User: The target is a bacterial DUF5615 domain-containing protein.

Target sequence: MRLLFDQNLPPRLVTTLVTMYPGSVHVSMVGFDRAADRLVSDYACDHGYIVVTKDADFTELALASGSGLKVVWLRLGNCTTSKIEMVLRDCREAISRLGEDPDARVLSLE

Starting antibody Fv, with heavy (H:) and light (L:) chains each numbered sequentially: VH: QVQLKQSGAELMKPGASVKISCKATGYSITLHFMEWVKQRPGHGLEWIGEILPMFDYTNYNEKFKGKATLTADTSSNTAYMQLSSLTSEDSAVYYCARDGYSERTGLYIEALGFWGQGTSVTVSS VL: DIQLTQSPASLSASVGETVTITCRASGNIGDNLAWYQQKQGKSPQLLVYNADNLIDGVPSRFSGSGSGTQYSLKINSLQPEDFGNYYCQHHDPNYITFGGGTKLELK

This is the structural model for those sequences.
């Protein structure tokens, strides 16, 4: 299960989560830094990524689209990379269920 | 045991370029950020930029774009910083560094836990 | 970009005294703040991360505190090896910034 970290998330998460989420990337590492949310969504769907974001706009794309976009919505505010890492580790099962359920689109985490 | 060993001191002329090495032992640099930091006497610590070798991802402090170039050679487990068009303002000690980790949890610490010994660059007139 | 202002820039103290160094951020940094000690001619050494987490092996006389925009490093009962320079640091997702430093000198 692979994560695509949105522009507003620390790129360092790729490194800190490499053992639990191998093959995950940040948008800046695949040429989509500052890209429109639609482009990021299309890339995620085409390559089997779950988008991780702090931005509600991605949740709107996931809910309004028939594309099969899956989103982890982090409602953590300003916090350390370690805090984000810990939440994503603690919620590994829930994120896995999001990826496997064809009807699930958004997982909100706090 | 993570260790970062930097190349030796450099005495340079204005206008020249210099390349500083940072050889890592105890881990593979491929999946870990390497940070570079400048310290001038009386000016404290200044972040230059970072590299993640696996993706050839670099991110620079705007002040150092065009001045510093970060590269890595994963086969020799060595990171490099090149400084171009040297001036007296570039006379400093330069450090490579990486994030630490919690020994208790194994999680990364968002703070520079491992530092090279520093490389002194002196630009003469 | 977040700016860090350390105070004082210089501090003289005697062995056995308790000192406090402060670091003020220009905006809320969510406890993403580290403290370093640097002795003359040596590399910086990490003391505290995430505002108040002490690195293993650092003496318990060191402590970090604070939240939001205001952070402090406290050193209880100074020892001779504690004199040197101290820096705070914040890691934004896009950059790293350091405070201007505090020189702690033997009175």
């Amino acid at each position: 299960m692979r994560l695509l970290f949105d522009q507003n998330l620390p790129p360092r998460l790729v490194t800190t989560l490499v053992t639990m989420y191998p093959g995950s990337v940040h948008v800046s590492m695949v040429g989509f830094d500052r890209a429109a949310d639609r482009l990021v969504s299309d890339y995620a769907c085409d390559h089997g990524y779950i988008v991780v974001t702090k931005d509600a706009d991605f949740t709107e794309l996931a809910l309004a689209s028939g594309s099969g976009l899956k989103v982890v919505w982090l409602r953590l505010g300003n916090c350390t990379t370690s805090k984000i890492e810990m939440v994503l580790r603690d919620c590994r099962e829930a994120i896995s269920r999001l990826g496997e359920d064809p009807d699930a689109r958004v997982l909100s985490l706090e | 045991q993570v260790q970062l060993k930097q190349s030796g001191a450099e005495l340079m002329k204005p206008g020249a370029s210099v390349k500083i090495s940072c050889k890592a032992t105890g881990y593979s640099i491929t999946l870990h950020f390497m940070e570079w930091v400048k310290q001038r006497p009386g000016h404290g610590l200044e972040w230059i930029g970072e590299i993640l070798p696996m993706f050839d991802y670099t991110n620079y402090n705007e002040k150092f774009k065009g001045k510093a170039t970060l590269t890595a050679d994963t086969s020799s487990n060595t990171a490099y910083m090149q400084l171009s068009s040297l001036t007296s303002e570039d006379s400093a000690v330069y450090y490579c560094a990486r994030d630490g980790y919690s020994e208790r949890t194994g999680l990364y610490i968002e703070a520079l836990g491992f530092w090279g010994q520093g490389t002194s660059v002196t630009v003469s007139s | 970009d977040i700016q860090l202002t350390q105070s004082p820039a210089s501090l003289s103290a005697s062995v056995g005294e308790t000192v406090t160094i402060t670091c003020r951020a220009s905006g809320n940094i969510g406890d993403n703040l580290a403290w370093y000690q640097q002795k003359q001619g040596k590399s910086p050494q990490l003391l505290v991360y995430n505002a108040d987490n002490l690195i293993d092996g650092v003496p318990s006389r060191f402590s970090g505190s604070g939240s939001g925009t205001q952070y402090s490093l406290k050193i209880n009962s100074l020892q001779p090896e504690d004199f040197g320079n101290y820096y705070c640091q914040h890691h934004d997702p896009n950059y790293i910034t350091f405070g201007g430093g505090t020189k702690l000198e033997l009175k």

Every structure and outcome here is a prediction, with no measurement behind it.

Describe the change in predicted affinity resulting from H:I109L.

Expert: Predicted affinity holds about steady. Neither isoleucine nor leucine at this CDR-H3 position makes lasting contact with the target, which probably explains the indifference. H:D99 stops packing against target R12 at no evident cost. The starting design stays.

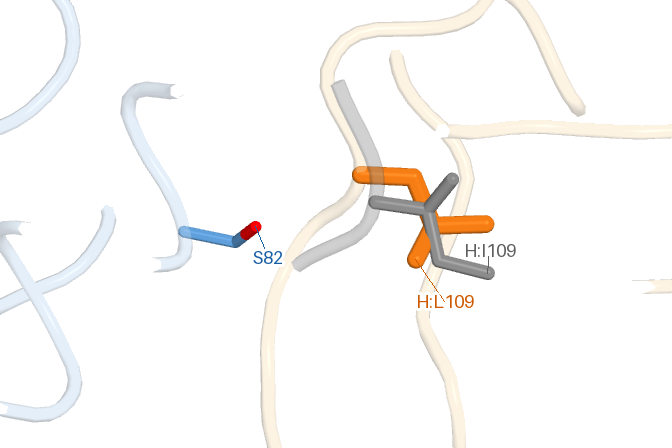
H:I109L near target S82, with the old side chain gray, the new one orange and the target blue. Throughout, dashed lines are the polar contacts of just the one model drawn; only those that persist from model to model count as bonds in the text.

User: How does H:Y57W/H:E110D alter the way the binder recognises the target?

Expert: Predicted recognition improves, making this the best design so far. In CDR-H2, tyrosine touched only target M29, while the larger tryptophan also reaches P11 and hydrogen-bonds to S28. In CDR-H3, the shorter aspartate keeps glutamate's hydrogen bonds to target T81 and adds packing against T80. Either mutation could supply the gain.

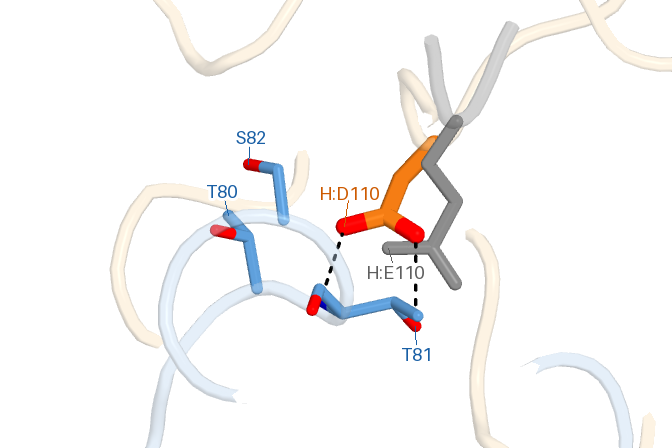
H:E110D beside target T80, T81 and S82.

User: For binding to the target, is the H:F33R/H:L52I variant an upgrade or a downgrade?

Expert: A large predicted downgrade, so it is dropped. H:F33 in CDR-H1 lay against target P11, R12 and T15, and H:L52 in CDR-H2 against T15 and M29. The variant cannot be placed reliably on the target. An arginine beside target R12 may be repelled, though the isoleucine could share the blame.

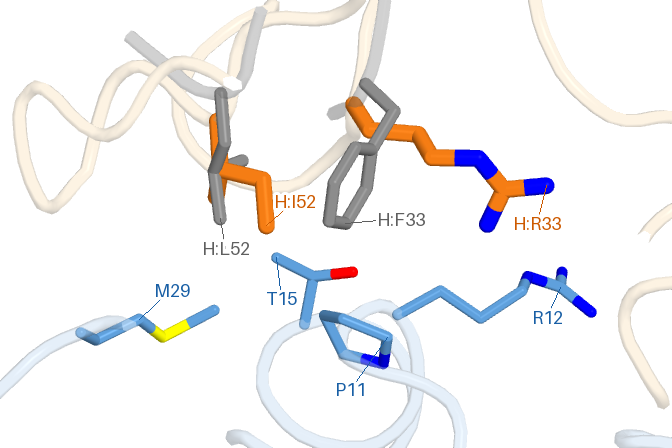
H:F33R/H:L52I with target P11, R12, T15 and M29.

User: Is this binder improved by H:L31G?

Expert: It appears not; predicted binding worsens sharply, and no trustworthy bound arrangement emerges. The leucine in CDR-H1 rested on target V18. Glycine removes that hydrophobic contact and may also loosen the loop carrying H:F33. Leucine stays.

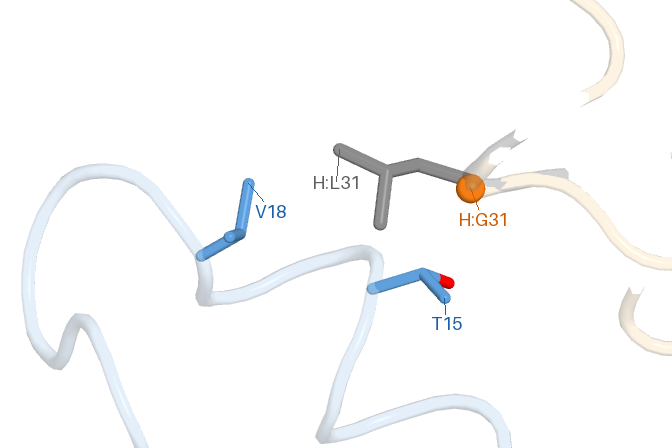
H:L31G laid onto the earlier design's pose, near target T15 and V18.

User: If we introduced H:L52Y, should we expect the binder to improve?

Expert: No, expect a decline. Leucine touched target T15 and M29, whereas tyrosine touches V14 and M29. Neighbouring H:F55 loses V14, and H:D110 and L:N50 lose target T80. The bulkier ring seems to displace its neighbour and shift the fit, so leucine is kept.

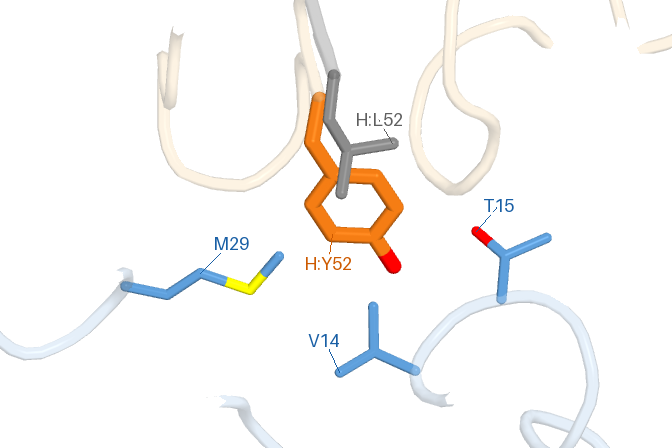
H:L52Y among target V14, T15 and M29.

User: What happens to predicted affinity with H:F33G/L:G30N?

Expert: Predicted affinity falls, and neither mutation is kept. Glycine gives up the ring's contacts with target P11 and R12 and only grazes T15. H:L52 takes over P11 and R12 but leaves M29. The asparagine in CDR-L1 gains a hydrogen bond to the backbone of target N78, which plausibly cannot repay the missing ring.

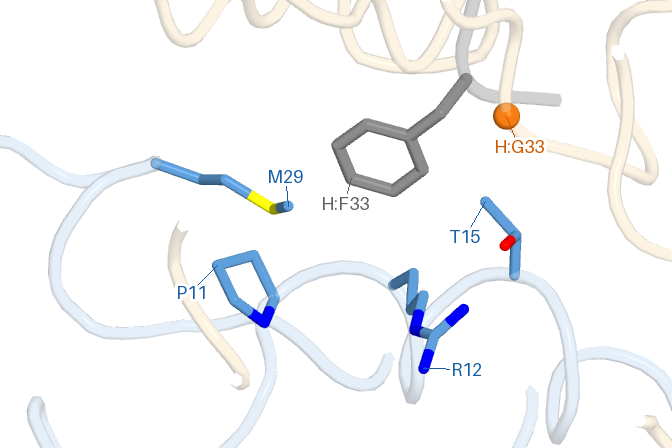
H:F33G with target P11, R12, T15 and M29.

User: How does H:Y108N/H:D110T affect recognition of the target?

Expert: Predicted recognition worsens, so the pair is set aside. In CDR-H3, asparagine keeps tyrosine's contact with target T16 and still hydrogen-bonds to E85. Threonine, however, loses aspartate's hold on target T80 and T81 and merely brushes R12. That lost polar anchor is the likelier cause, although the mutations are not separated.

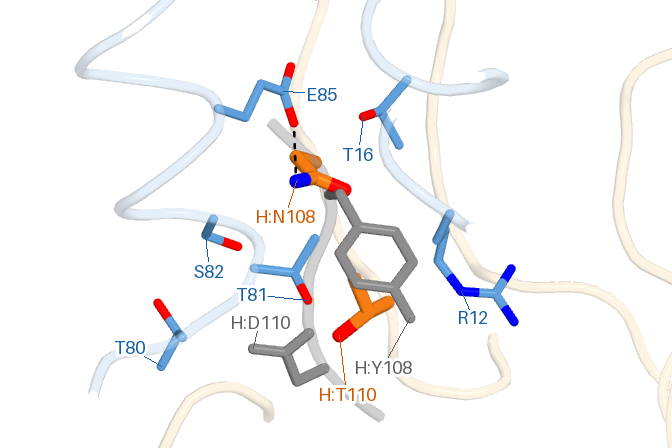
H:Y108N/H:D110T with target R12, T16, T80, T81, S82 and E85.

User: Is H:F33D/H:L107Y an upgrade or a downgrade?

Expert: A steep predicted downgrade, and it is discarded. Tyrosine in CDR-H3 covers target E85, M86 and R89 as leucine did. Aspartate loses phenylalanine's packing and hardly reaches target R12, whose salt bridges to H:E35 and H:E50 give way to one with H:D110. This suggests that an opposite charge cannot replace the ring's nonpolar surface.

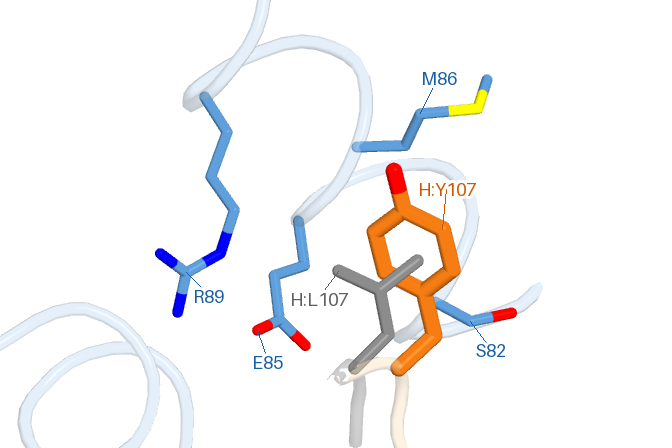
H:L107Y beside target S82, E85, M86 and R89.

User: Does L:N32D improve the binder?

Expert: It appears so; predicted binding improves, and this becomes the best design so far. Aspartate in CDR-L1 sits against target T80 just as asparagine did. H:Y108 and H:D110 gain contact with target S82, while H:D110 loses some with T81. The added charge may subtly adjust the fit, but the contacts do not clearly explain the gain.

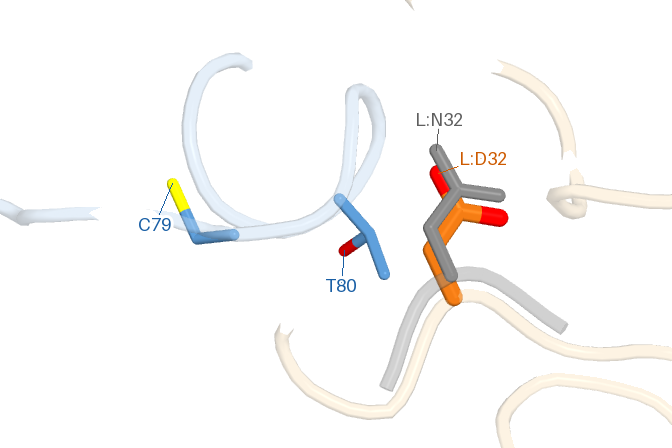
L:N32D next to target C79 and T80.

User: Should we expect an improvement from H:L31I/H:D99T?

Expert: No, expect a decline. Leucine now only skims target T15 and V18, whereas isoleucine packs against V18 and makes a backbone hydrogen bond to T15. Threonine in CDR-H3 still touches target R12 but cannot form aspartate's salt bridge, and H:Y108 loses R12 and T81. Those losses may outweigh the gains, and neither mutation is kept.

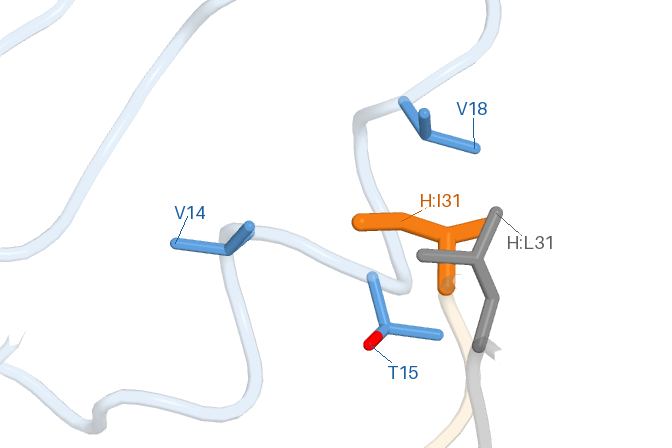
H:L31I near target V14, T15 and V18.

User: Describe the change in predicted affinity resulting from H:F33K.

Expert: Predicted affinity falls steeply, with no dependable bound structure. This mutation comes alone, so the damage traces to replacing the phenylalanine over target P11, R12 and T15. Lysine lacks its flat surface and would put positive charge beside R12, both plausible causes. Phenylalanine stays.

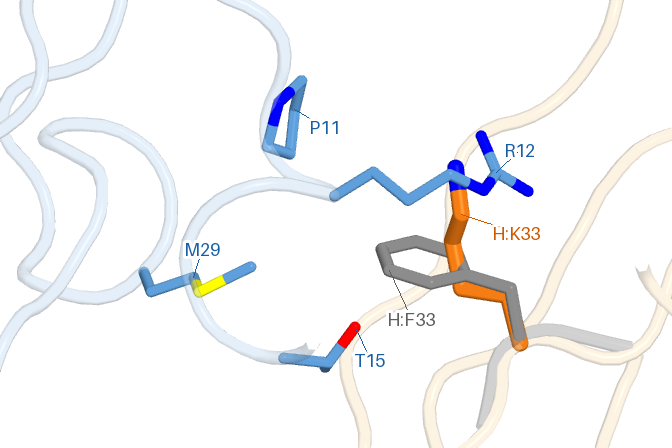
H:F33K laid onto the earlier design's pose, with target P11, R12, T15 and M29.

User: How does H:Y108D/L:P93S alter recognition?

Expert: Predicted recognition worsens greatly, and the pair is dropped. Tyrosine spanned target R12, T16, T81 and S82, while aspartate finds no stable contact, and H:D110 loses its hydrogen bonds to the target backbone. Serine in CDR-L3 touches target P10 as proline did, so suspicion falls mainly on the small, charged replacement for tyrosine.

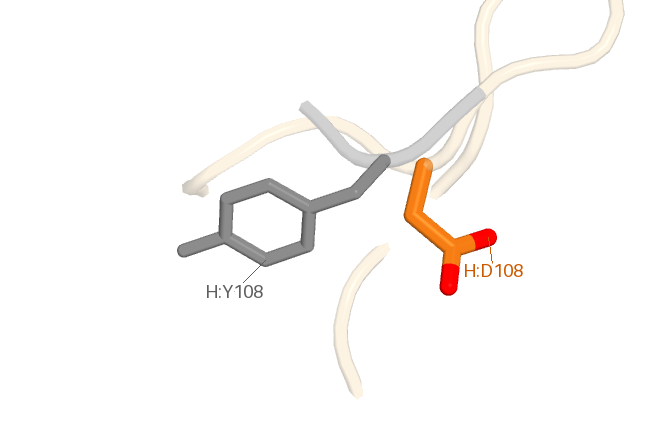
H:Y108D, with the old binder laid onto the new pose and no target residue close enough to draw.

User: Is the L:P93K variant an upgrade or a downgrade?

Expert: A predicted downgrade, so proline stays. Lysine still touches target P10, but L:N28 loses its backbone hydrogen bond to target N78. A long, charged side chain may sit poorly beside this target loop, though the contacts offer only a partial explanation.

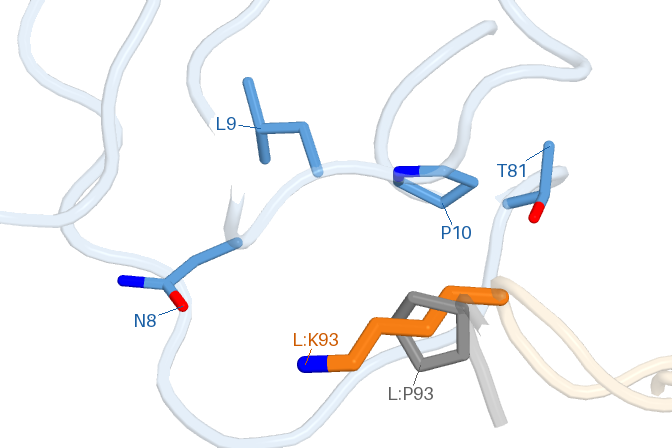
L:P93K with target N8, L9, P10 and T81.

User: Is the binder improved by L:N94E?

Expert: It appears not; predicted binding hardly changes. Asparagine in CDR-L3 only grazed target Q7 and P11, and glutamate hydrogen-bonds to Q7. Such a peripheral bond may be worth little more than the bonds to water it replaces. The mutation is not carried forward.

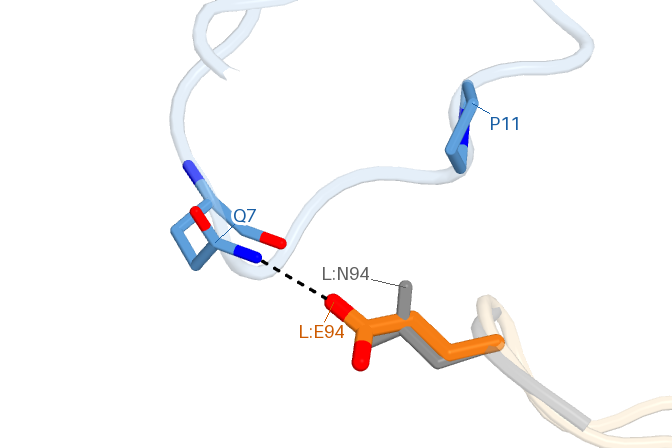
L:N94E near target Q7 and P11.

User: If we introduced H:Y101R/L:P93V, should we expect the binder to improve?

Expert: Yes, improvement is expected, and this is now the best design so far. Tyrosine in CDR-H3 had no persistent contact, while arginine forms a salt bridge with target E85, despite the like charge of R89 nearby. Valine trades proline's contact with target P10 for N8 and L9. H:Y108 gains hydrogen bonds to target R12 and E85, although H:E35 and H:D99 lose their salt bridges to R12. Neither mutation can be credited alone.

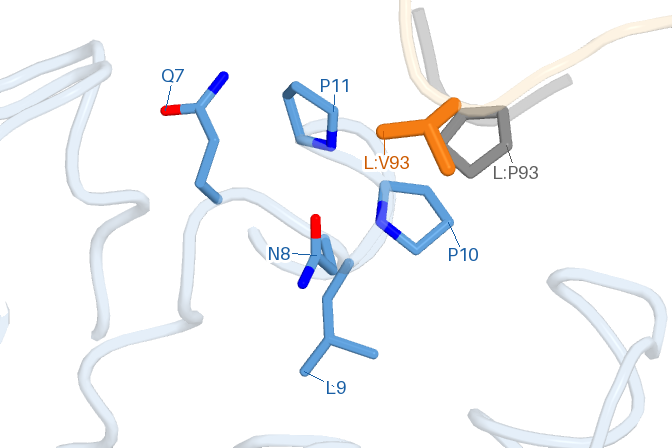
L:P93V beside target Q7, N8, L9, P10 and P11.

User: What does H:W57Y do to predicted affinity?

Expert: Predicted affinity holds roughly steady, and tryptophan stays. Tyrosine still lies against target S28 and M29 but loses the P11 contact and the hydrogen bond to S28. Either aromatic ring seems sufficient. This hints that H:E110D mattered more in the second step, though the surrounding design has since changed.

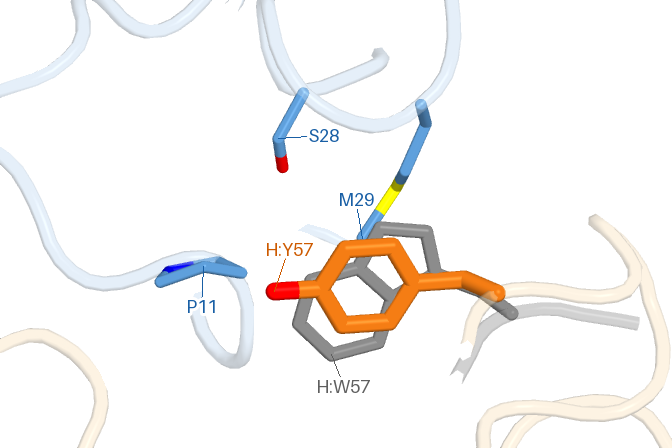
H:W57Y with target P11, S28 and M29.

User: How does H:F33M/L:V93E alter the way the binder recognises the target?

Expert: Predicted recognition worsens severely, and neither mutation is kept. Methionine retains target R12 but loses P11 and T15, and glutamate shifts from valine's contacts with target N8 and L9 to L9 and P10. H:D110 and L:D32 form salt bridges with target R12, while H:Y108 loses R12 and T81. Losing the ring and adding a charge may each disturb the fit.

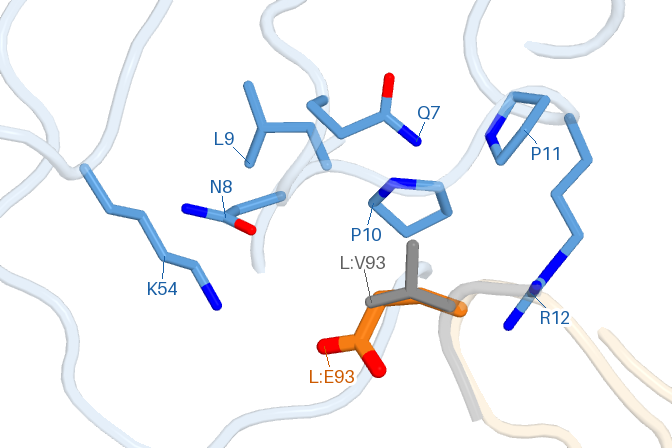
L:V93E with target Q7, N8, L9, P10, P11, R12 and K54.

User: Which design comes out best, and what does this target want from a binder?

Expert: The best carries H:Y57W/H:Y101R/H:E110D/L:N32D/L:P93V. It is predicted to bind far better than the start, with a confidently modelled interface.

Final sequence: VH: QVQLKQSGAELMKPGASVKISCKATGYSITLHFMEWVKQRPGHGLEWIGEILPMFDWTNYNEKFKGKATLTADTSSNTAYMQLSSLTSEDSAVYYCARDGRSERTGLYIDALGFWGQGTSVTVSS VL: DIQLTQSPASLSASVGETVTITCRASGNIGDDLAWYQQKQGKSPQLLVYNADNLIDGVPSRFSGSGSGTQYSLKINSLQPEDFGNYYCQHHDVNYITFGGGTKLELK

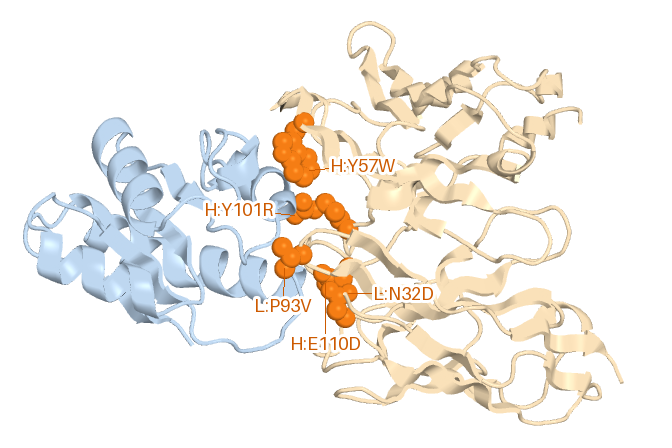
The final complex, with the target pale blue, the binder pale orange and side chains that differ from the start as orange spheres.

The predictions favor nonpolar cover over the target helix bearing P11, R12 and T15, above all from H:F33, since every variant replacing it fares worse. Around it, they favor leucine at H:31 and H:52, with H:F55 and either tryptophan or tyrosine at H:57 against target M29. H:Y108 and L:H91 both pack against target R12 and hydrogen-bond to it.

Along target T80 to S82, they favor short acidic side chains, with H:D110 hydrogen-bonding to the backbone and L:D32 beside T80. H:R101 facing target E85 and a compact, nonpolar L:V93 against N8 and L9 are favored as a pair.

They argue against charge at H:33 or L:93, glycine at H:31, tyrosine at H:52 and, less certainly, a small side chain at H:108. New hydrogen bonds or salt bridges do not appear to make up for lost aromatic packing on the helix around target R12.